The target is an HTH asnC-type domain-containing protein: MVALDETDRAILEELRQDARASMTAIADAVHISRAGAHARIKRLTDTGVITGYTVRTDPVLLGHHASAYVTLAIEQATWQAVSERLRSIPEIEHMALVGGDFDVILLVRANDARDLRRIVLEDIQAIPSIRSTRTTLIFEDYPRN

The starting antibody Fv, with each chain numbered sequentially, is: VH: QVQLQESGPGLVKPSETLSLTCTVSGFSVSDNNWHWVRQAPGKGLEWLGVIFPNGSADYNTPFTSRLTISVDTSKNQFSLKLSSVTAADTAVYYCARWGYMSLDHWGQGTLVTVSS VL: EIVLTQSPDFQSVTPKEKVTITCRASQSVEKRLHWYQQKPDQSPKLLIKHISTLESGIPSRFSGSGSGTDFTLTINSLEAEDAATYYCQQTYYSDKTFGQGTKLEIK

Structure prediction before any mutation:
């Protein structure tokens, strides 16, 4: 049962702004008791609305000086096998099965352009059932704050 | 079954161009990435470069000015040319296939000696 | 730029012993670390790919482990036919560097 009220949504927004916020700070911000905030966050976590916490990072400062979206056309009914192979490629930050002119889109972050080319040609295109790929270089990222 | 066989002159004079060919059988040269690796007598393995199906290549950094790798799809072959050779280029040269992120098939190797 | 340092350079071993060979990378190579076996006067042969996955046809006495910069090849019960030189290789960076090799000989 995943029914969210306005207070739940406000708590989620506070956590989006600062996941390290204290229980007291969250409770004050949404005008409920500390115990009420704790119980709501526990329920949001137990029901799977909150799946985890992470950090935002700068890809360039992490050494990823070449990033691209890579689109794939794959053979019909091969997604299970293709996705297993793609999961073994650490430079793939995100992947999605999509609709339209191609079947899959990947966000790839590589050390430099030479490594990006290598990953596409050696690791991705070598996967059976991939019919074609297209690489679109990212010149600047604009991640959500 | 994939098989690779190196061929070319076993003796090359200093300052000339070393030229080798790898013949691929049991697999299309167009459907994979193909590598050259060498091993000086008594020494370890040294990766030289790779040729991709689209005809472009990538070379180990010290060799970028002297090394050319090419593919001939009509003969199902790929080739290596190393210019301006010296005695330091004396080695057994292997061709190899790029498997899933590693070199899974190797030729027998051919010794090339650089000597006057 | 990236250096793989194997240890030891040479080891004389007795059959049935457990043998451990290490490979240390100067920078993280993630999971892109592979092991090759080269018997005298033969071409290298892929043993283990991606740290720990045995190539088809390789005996189960061979195993690999490690992460990031420190990797180990283990032979749990050495056979006489395992006398060879062993190389690690990284394929995370484009210059696909090999380690210097570890030679195993039978006593």
């Amino acid at each position: 049962m995943v029914a969210l009220d306005e207070t739940d949504r406000a708590i989620l927004e506070e956590l989006r702004q600062d996941a390290r916020a204290s229980m007291t700070a969250i409770a004050d911000a949404v005008h409920i008791s500390r115990a009420g905030a704790h119980a709501r966050i526990k329920r949001l976590t137990d029901t799977g609305v909150i799946t985890g916490y992470t950090v935002r990072t700068d890809p360039v400062l992490l050494g990823h000086h070449a990033s691209a979206y890579v689109t794939l056309a794959i053979e019909q009914a091969t997604w299970q096998a293709v996705s297993e192979r793609l999961r073994s490629i650490p430079e793939i930050e995100h992947m999605a099965l999509v609709g339209g002119d191609f079947d899959v889109i990947l966000l790839v972050r590589a050390n430099d352009a030479r490594d990006l080319r290598r990953i596409v040609l050696e690791d991705i295109q070598a996967i059976p059932s991939i019919r074609s790929t297209r690489t679109t270089l990212i010149f600047e990222d604009y991640p959500r704050n | 079954q994939v098989q690779l066989q190196e061929s070319g002159p076993g003796l090359v004079k200093p300052s000339e161009t070393l030229s080798l060919t790898c013949t691929v059988s049991g697999f299309s040269v167009s459907d994979n990435n193909w590598h050259w690796v060498r091993q000086a007598p008594g020494k370890g393995l040294e990766w030289l470069g790779v040729i991709f199906p689209n005809g472009s290549a990538d070379y180990n950094t010290p060799f970028t000015s002297r090394l050319t790798i090419s593919v001939d799809t009509s003969k199902n072959q790929f080739s290596l040319k190393l210019s301006s050779v010296t005695a330091a280029d004396t080695a057994v040269y292997y061709c190899a296939r790029w498997g899933y992120m590693s070199l899974d098939h190797w030729g027998q190797g051919t010794l090339v000696t650089v000597s006057s | 730029e990236i250096v793989l340092t194997q240890s030891p350079d040479f080891q004389s071993v007795t059959p049935k012993e457990k043998v451990t060979i290490t490979c240390r990378a100067s920078q993280s190579v993630e999971k892109r670390l592979h092991w090759y076996q080269q018997k005298p006067d033969q071409s290298p042969k892929l043993l283990i790919k991606h740290i720990s996955t045995l190539e088809s046809g390789i005996p189960s006495r061979f195993s690999g482990s490690g992460s990031g910069t420190d990797f180990t090849l283990t032979i749990n019960s050495l056979e006489a036919e395992d006398a060879a030189t062993y190389y690690c290789q990284q394929t995370y960076y484009s210059d696909k560097t090999f380690g210097q090799g570890t030679k195993l000989e039978i006593k």

All structures and binding effects described here are computer predictions, not measurements.

The first variant substitutes W to Y at heavy position 98, in CDR-H3, where the tryptophan rests against target E122 and hydrogen-bonds to its backbone. Predicted binding is much stronger, and this variant becomes the baseline. The tyrosine stays against E122 and adds a hydrogen bond to target D123. Heavy N33 and H35 also gain hydrogen bonds to E122, although heavy Y100 loses those to target R85 and S88. The smaller ring probably lets its neighbours settle around the acidic pair.

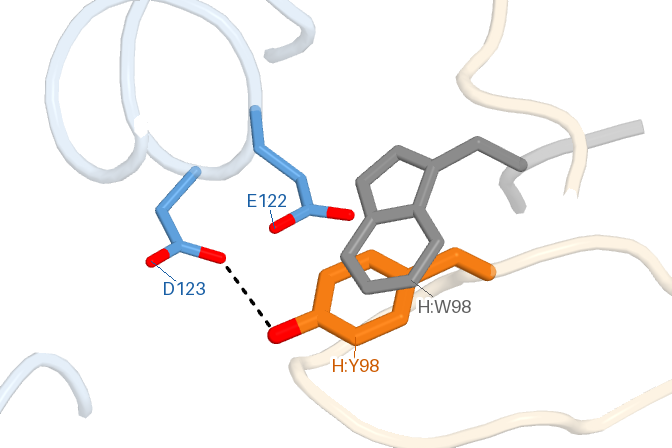
W to Y at heavy position 98, with the old side chain in gray, the new one in orange, and target E122 and D123 in blue. In every panel, a dashed line is a polar contact in that particular model; some don't hold up in repeat predictions, and the text doesn't count them.

Along the same loop, Y to L at heavy position 100 replaces a ring lying against target R85. This variant is predicted to bind worse, so the tyrosine stays. Leucine still touches R85, but a branched side chain may cover the arginine less well than a flat ring does.

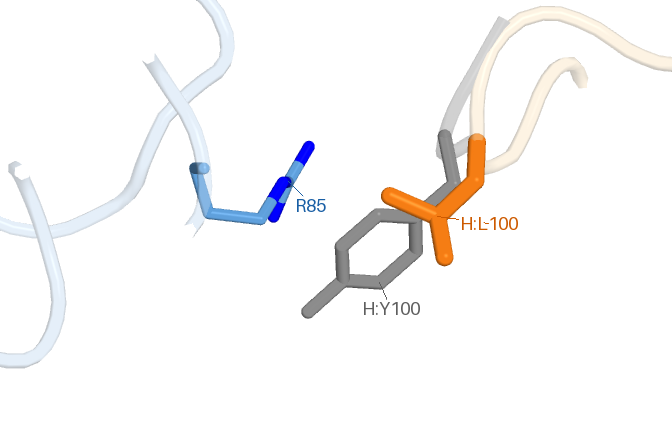
Y to L at heavy position 100, beside target R85.

Y to W at heavy position 100 offers that same target arginine a larger ring. The substitution is predicted to be very damaging and is dropped. Tryptophan keeps the R85 contact and reaches target I127, but heavy N33 and H35 lose their hydrogen bonds to target E122, and heavy M101 leaves target S88. In this background, accommodating the extra bulk seems to disturb the surrounding interface.

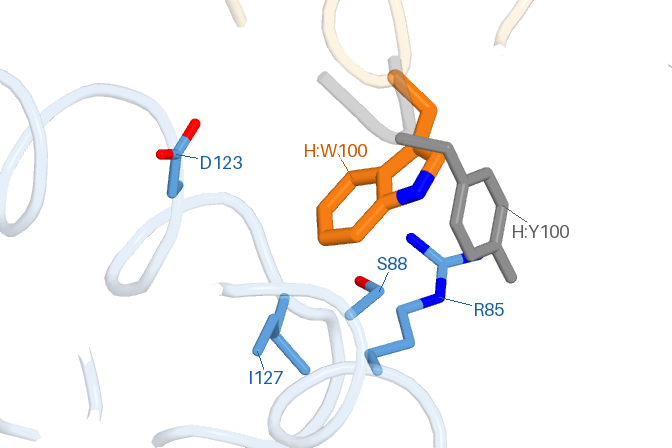
Y to W at heavy position 100, with target R85, S88, D123 and I127.

In CDR-H2, F to Y at heavy position 52 adds a hydroxyl to a ring that sits on target L121 and E122. Predicted binding is much weaker, and the baseline stands. The tyrosine keeps those contacts and hydrogen-bonds to E122, while heavy H35 loses its own bond to that glutamate and heavy D58 loses its salt bridge to target R114. The hydroxyl may compete for a partner that is already well served.

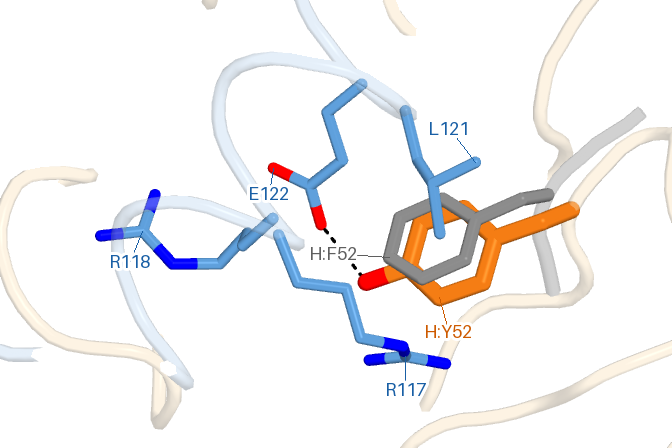
F to Y at heavy position 52, with target R117, R118, L121 and E122.

Y to K at heavy position 59 alters a CDR-H2 residue whose backbone hydrogen-bonds to target R114. The result is a far poorer predicted binder and is set aside. It cannot be placed reliably on the target, so there are no new contacts to interpret. One possibility is that added positive charge is unwelcome on a loop facing target R114 and R117.

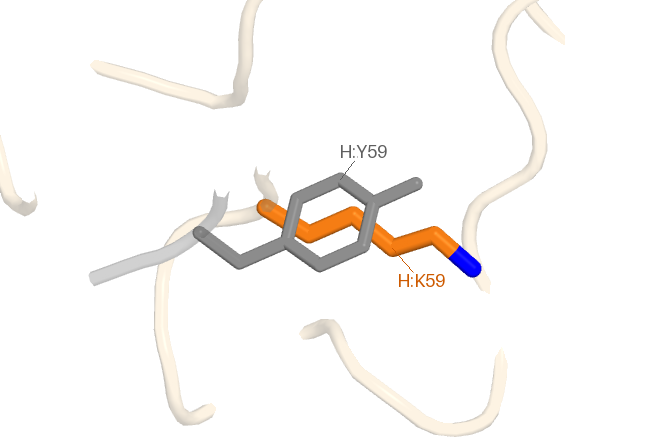
Y to K at heavy position 59, with no target residue near enough to be drawn.

The next variant carries K to L at light position 96, in CDR-L3. The lysine forms a salt bridge with target E122 but also lies close to the positive charge of target R118. The variant is predicted to bind better and becomes the baseline. Leucine only grazes R118, while heavy F52 now lies against that arginine, heavy Y98 sits against target D123, and heavy Y100 regains its hydrogen bond to target S88. Relief from repulsion plausibly outweighs losing the salt bridge and the bond from heavy N33 to the E122 backbone.

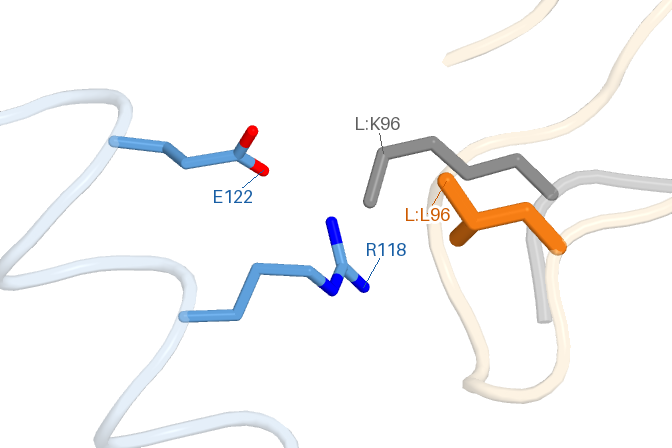
K to L at light position 96, near target R118 and E122.

Also in CDR-L3, S to K at light position 94 replaces a serine that touches target R114 and hydrogen-bonds to target D115 and R118. This variant is predicted to bind far more weakly and is not kept. No dependable model of the complex emerges. Lysine probably cannot reproduce the short-range bonds of a hydroxyl, and it would bring a long, positive side chain close to the arginines.

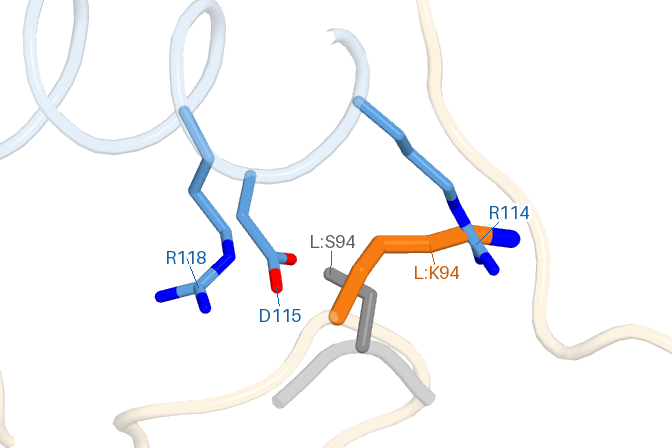
S to K at light position 94, overlaid on the baseline pose with target R114, D115 and R118.

Y to E at heavy position 59 puts an acid where the tyrosine holds target R114 through its backbone. The substitution is predicted to be tolerated, with no clear gain, so the baseline keeps tyrosine. The backbone bond survives, though heavy Y98 and M101 lose some contact with target D123. The ring thus appears dispensable, which suggests that lysine's difficulty here comes from its charge.

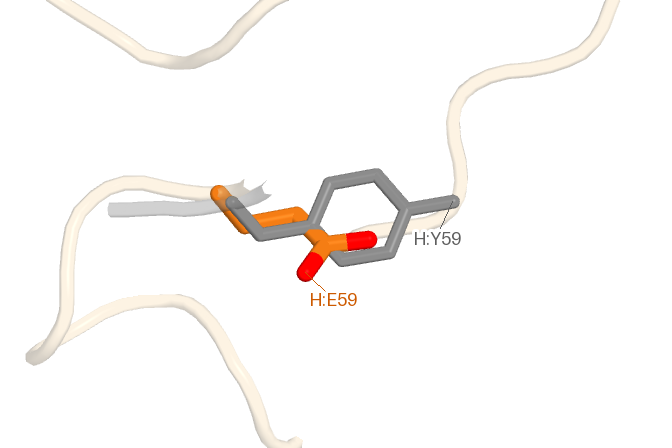
Y to E at heavy position 59, with no target residue within drawing range.

F to R at heavy position 52 exchanges the ring, now against target R118, L121 and E122, for a positive side chain. Predicted binding is weaker, and phenylalanine remains. Arginine makes a salt bridge with E122 but approaches target R117, and the hydrogen bonds from heavy H35 to E122 and heavy A57 to R117 disappear. As with tyrosine, a polar group here seems to displace H35, and repulsion may add to the cost.

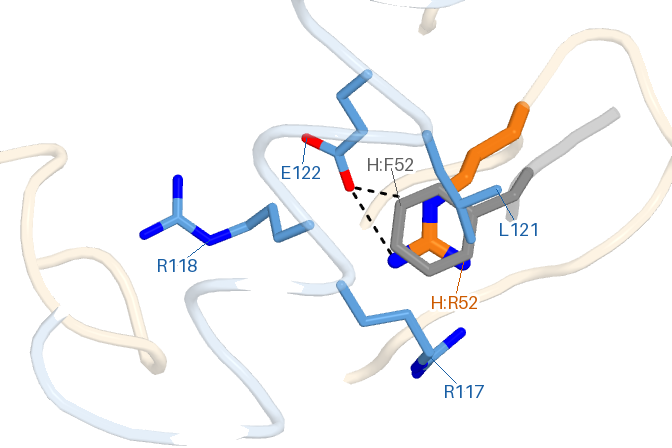
F to R at heavy position 52, among target R117, R118, L121 and E122.

In CDR-H1, N to I at heavy position 33 makes a residue touching target E122 hydrophobic. This is a poorer predicted binder, so asparagine is retained. Isoleucine still meets E122, but heavy F52 loses contact with target R118 and heavy A57 loses its bond to target R117. The direct contact does not explain the result; the branched side chain may nudge CDR-H2.

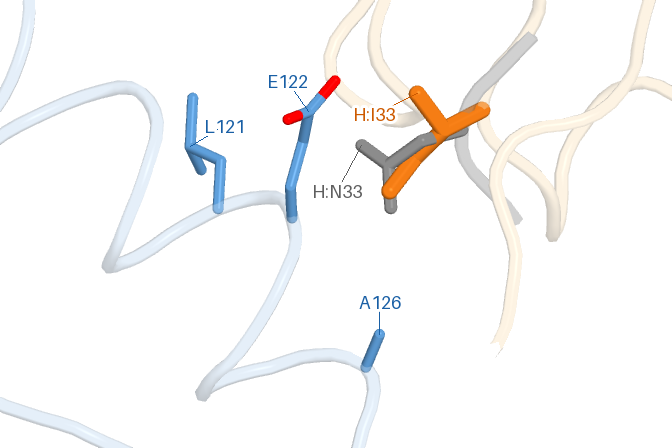
N to I at heavy position 33, with target L121, E122 and A126.

R to N at light position 32 shortens and neutralizes a CDR-L1 side chain. The arginine lies against target P90 and E91 and forms salt bridges with target E91 and D123, while sitting near the like charge of target R118. The variant is predicted to bind much worse and is discarded. Its position on the target is uncertain, but asparagine presumably lacks the reach and charge to link those acids.

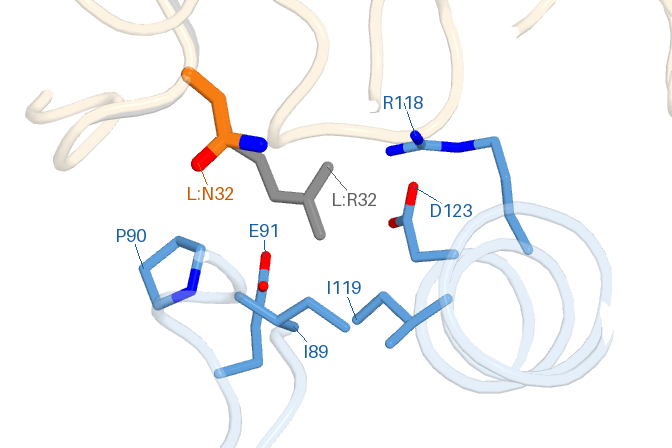
R to N at light position 32, overlaid on the baseline pose with target P90, E91, R118 and D123 among the residues shown.

Back in CDR-H3, G to D at heavy position 99 adds a side chain where glycine makes no consistent contact with the target. The substitution is predicted to be advantageous and joins the baseline. Aspartate forms a salt bridge with target R85. That pairing apparently more than repays the accompanying losses, which include the hydrogen bond from heavy Y100 to target S88.

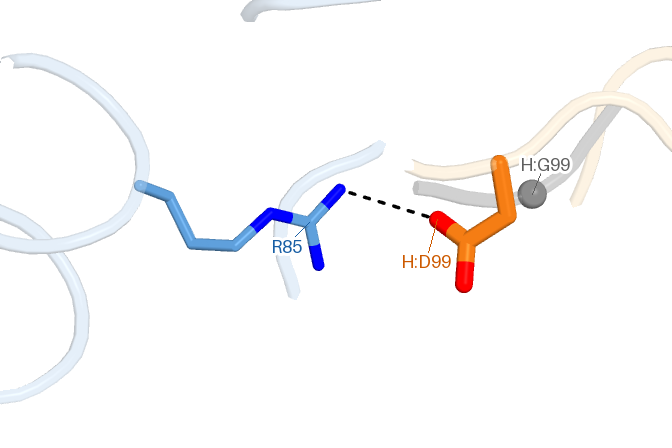
G to D at heavy position 99, beside target R85.

M to T at heavy position 101 shortens a CDR-H3 side chain that stretches across target S88, I89 and P90. This variant is predicted to bind more weakly, leaving the baseline unchanged. Threonine merely brushes S88, and the salt bridge from heavy D99 to target R85 is lost. The light chain picks up some contacts, but they seem not to replace the flexible, nonpolar surface of methionine.

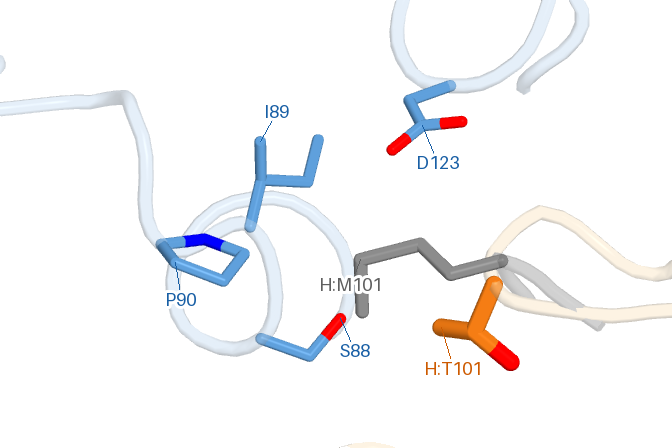
M to T at heavy position 101, with target S88, I89, P90 and D123.

R to F at light position 32 puts an aromatic ring in place of the arginine that covers target P90 and pairs with target E91 and D123. Predicted binding is far weaker, so arginine stays. As with asparagine, no trustworthy arrangement of the complex results. Since neither a small polar residue nor a large nonpolar one can stand in, the salt bridges are probably what matters.

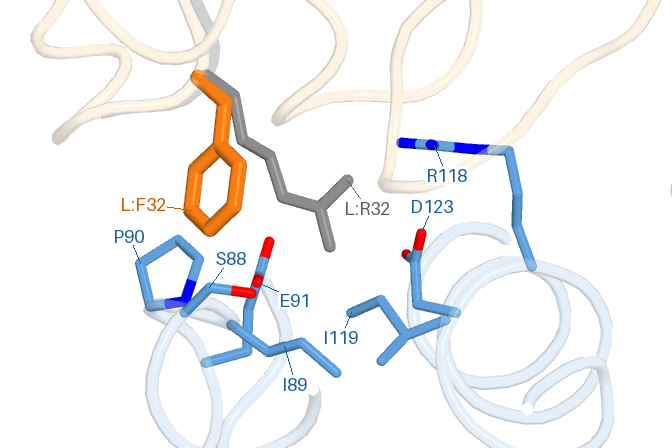
R to F at light position 32, overlaid on the baseline pose with target S88 to E91, R118, I119 and D123.

Y to N at heavy position 98 removes the ring that lies against target E122 and D123 and hydrogen-bonds to the latter. The substitution is predicted to be highly damaging and is not adopted. Asparagine touches only E122, heavy H35 and D99 lose their polar links to the target, and heavy M101 shifts toward target R118, I119 and E122. Tyrosine seems to have the size and reach to organize this region better than either asparagine or tryptophan.

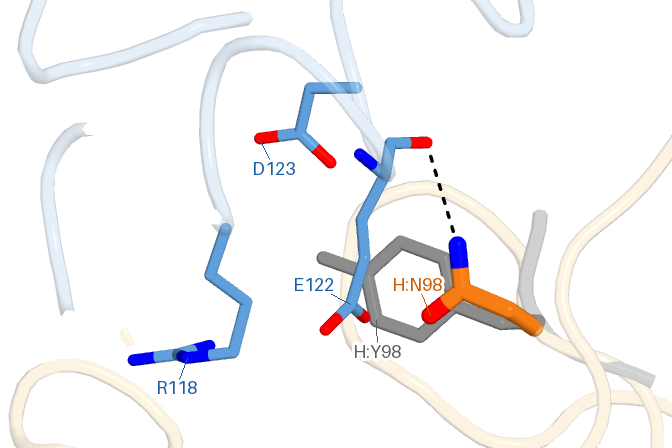
Y to N at heavy position 98, with target R118, E122 and D123.

Y to W at heavy position 100 now recurs on a baseline containing light L96 and heavy D99, with the tyrosine still against target R85. Predicted binding is essentially unchanged, and tyrosine is kept. Tryptophan touches R85, this time without reaching target I127 or costing contacts elsewhere. Its effect appears to depend on its surroundings, though neither intervening substitution can be singled out as the cause.

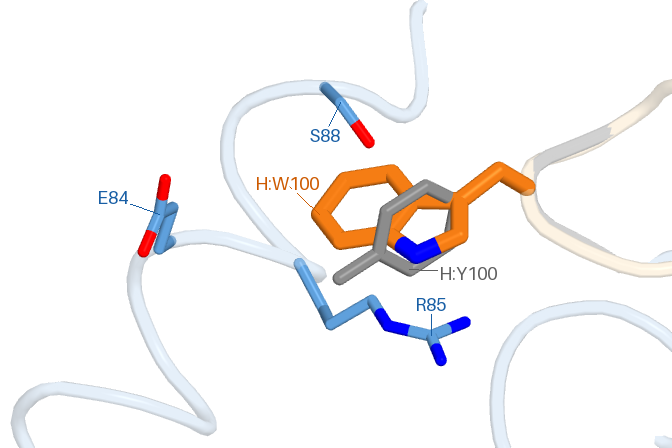
Y to W at heavy position 100, with target E84, R85 and S88.

The best design combines W to Y at heavy position 98, G to D at heavy position 99 and K to L at light position 96, and is predicted to bind far more tightly than the start: VH: QVQLQESGPGLVKPSETLSLTCTVSGFSVSDNNWHWVRQAPGKGLEWLGVIFPNGSADYNTPFTSRLTISVDTSKNQFSLKLSSVTAADTAVYYCARYDYMSLDHWGQGTLVTVSS VL: EIVLTQSPDFQSVTPKEKVTITCRASQSVEKRLHWYQQKPDQSPKLLIKHISTLESGIPSRFSGSGSGTDFTLTINSLEAEDAATYYCQQTYYSDLTFGQGTKLEIK

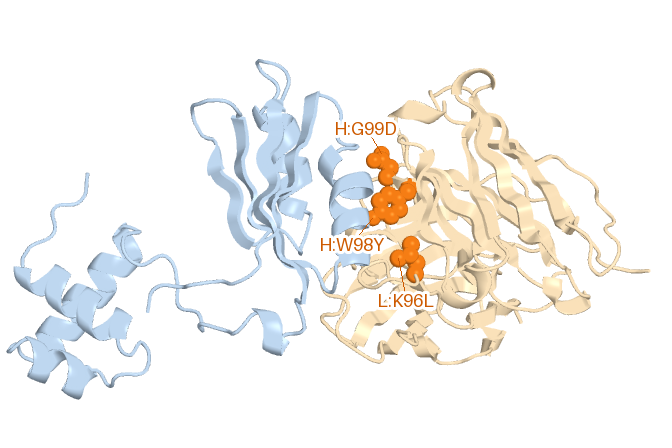
The final complex, with the target in pale blue, the binder in pale orange and side chains that differ from the start as orange spheres.

Against this target, the predictions favor a binder that matches charge patch by patch. The target's acids are served by light R32, bridging E91 and D123, and by heavy Y98 and H35, hydrogen-bonding to D123 and E122 respectively. Its arginines suit acidic partners, with heavy D99 at R85, and heavy D58 and light D95 at R114. A small hydroxyl side chain at light 94 links target D115 and R118, and uncharged leucine is preferred to lysine at light 96.

For shape, the predictions favor phenylalanine at heavy 52 against target L121 and E122, asparagine at heavy 33, and a long nonpolar side chain at heavy 101 across target S88 to P90. Heavy 100 prefers a ring against target R85, with tyrosine more dependable than tryptophan. They disfavor added positive charge near target R114, R117 and R118, loss of the arginine at light 32, short side chains at heavy 98 and 101, and new contacts that come at the expense of the bond between heavy H35 and target E122.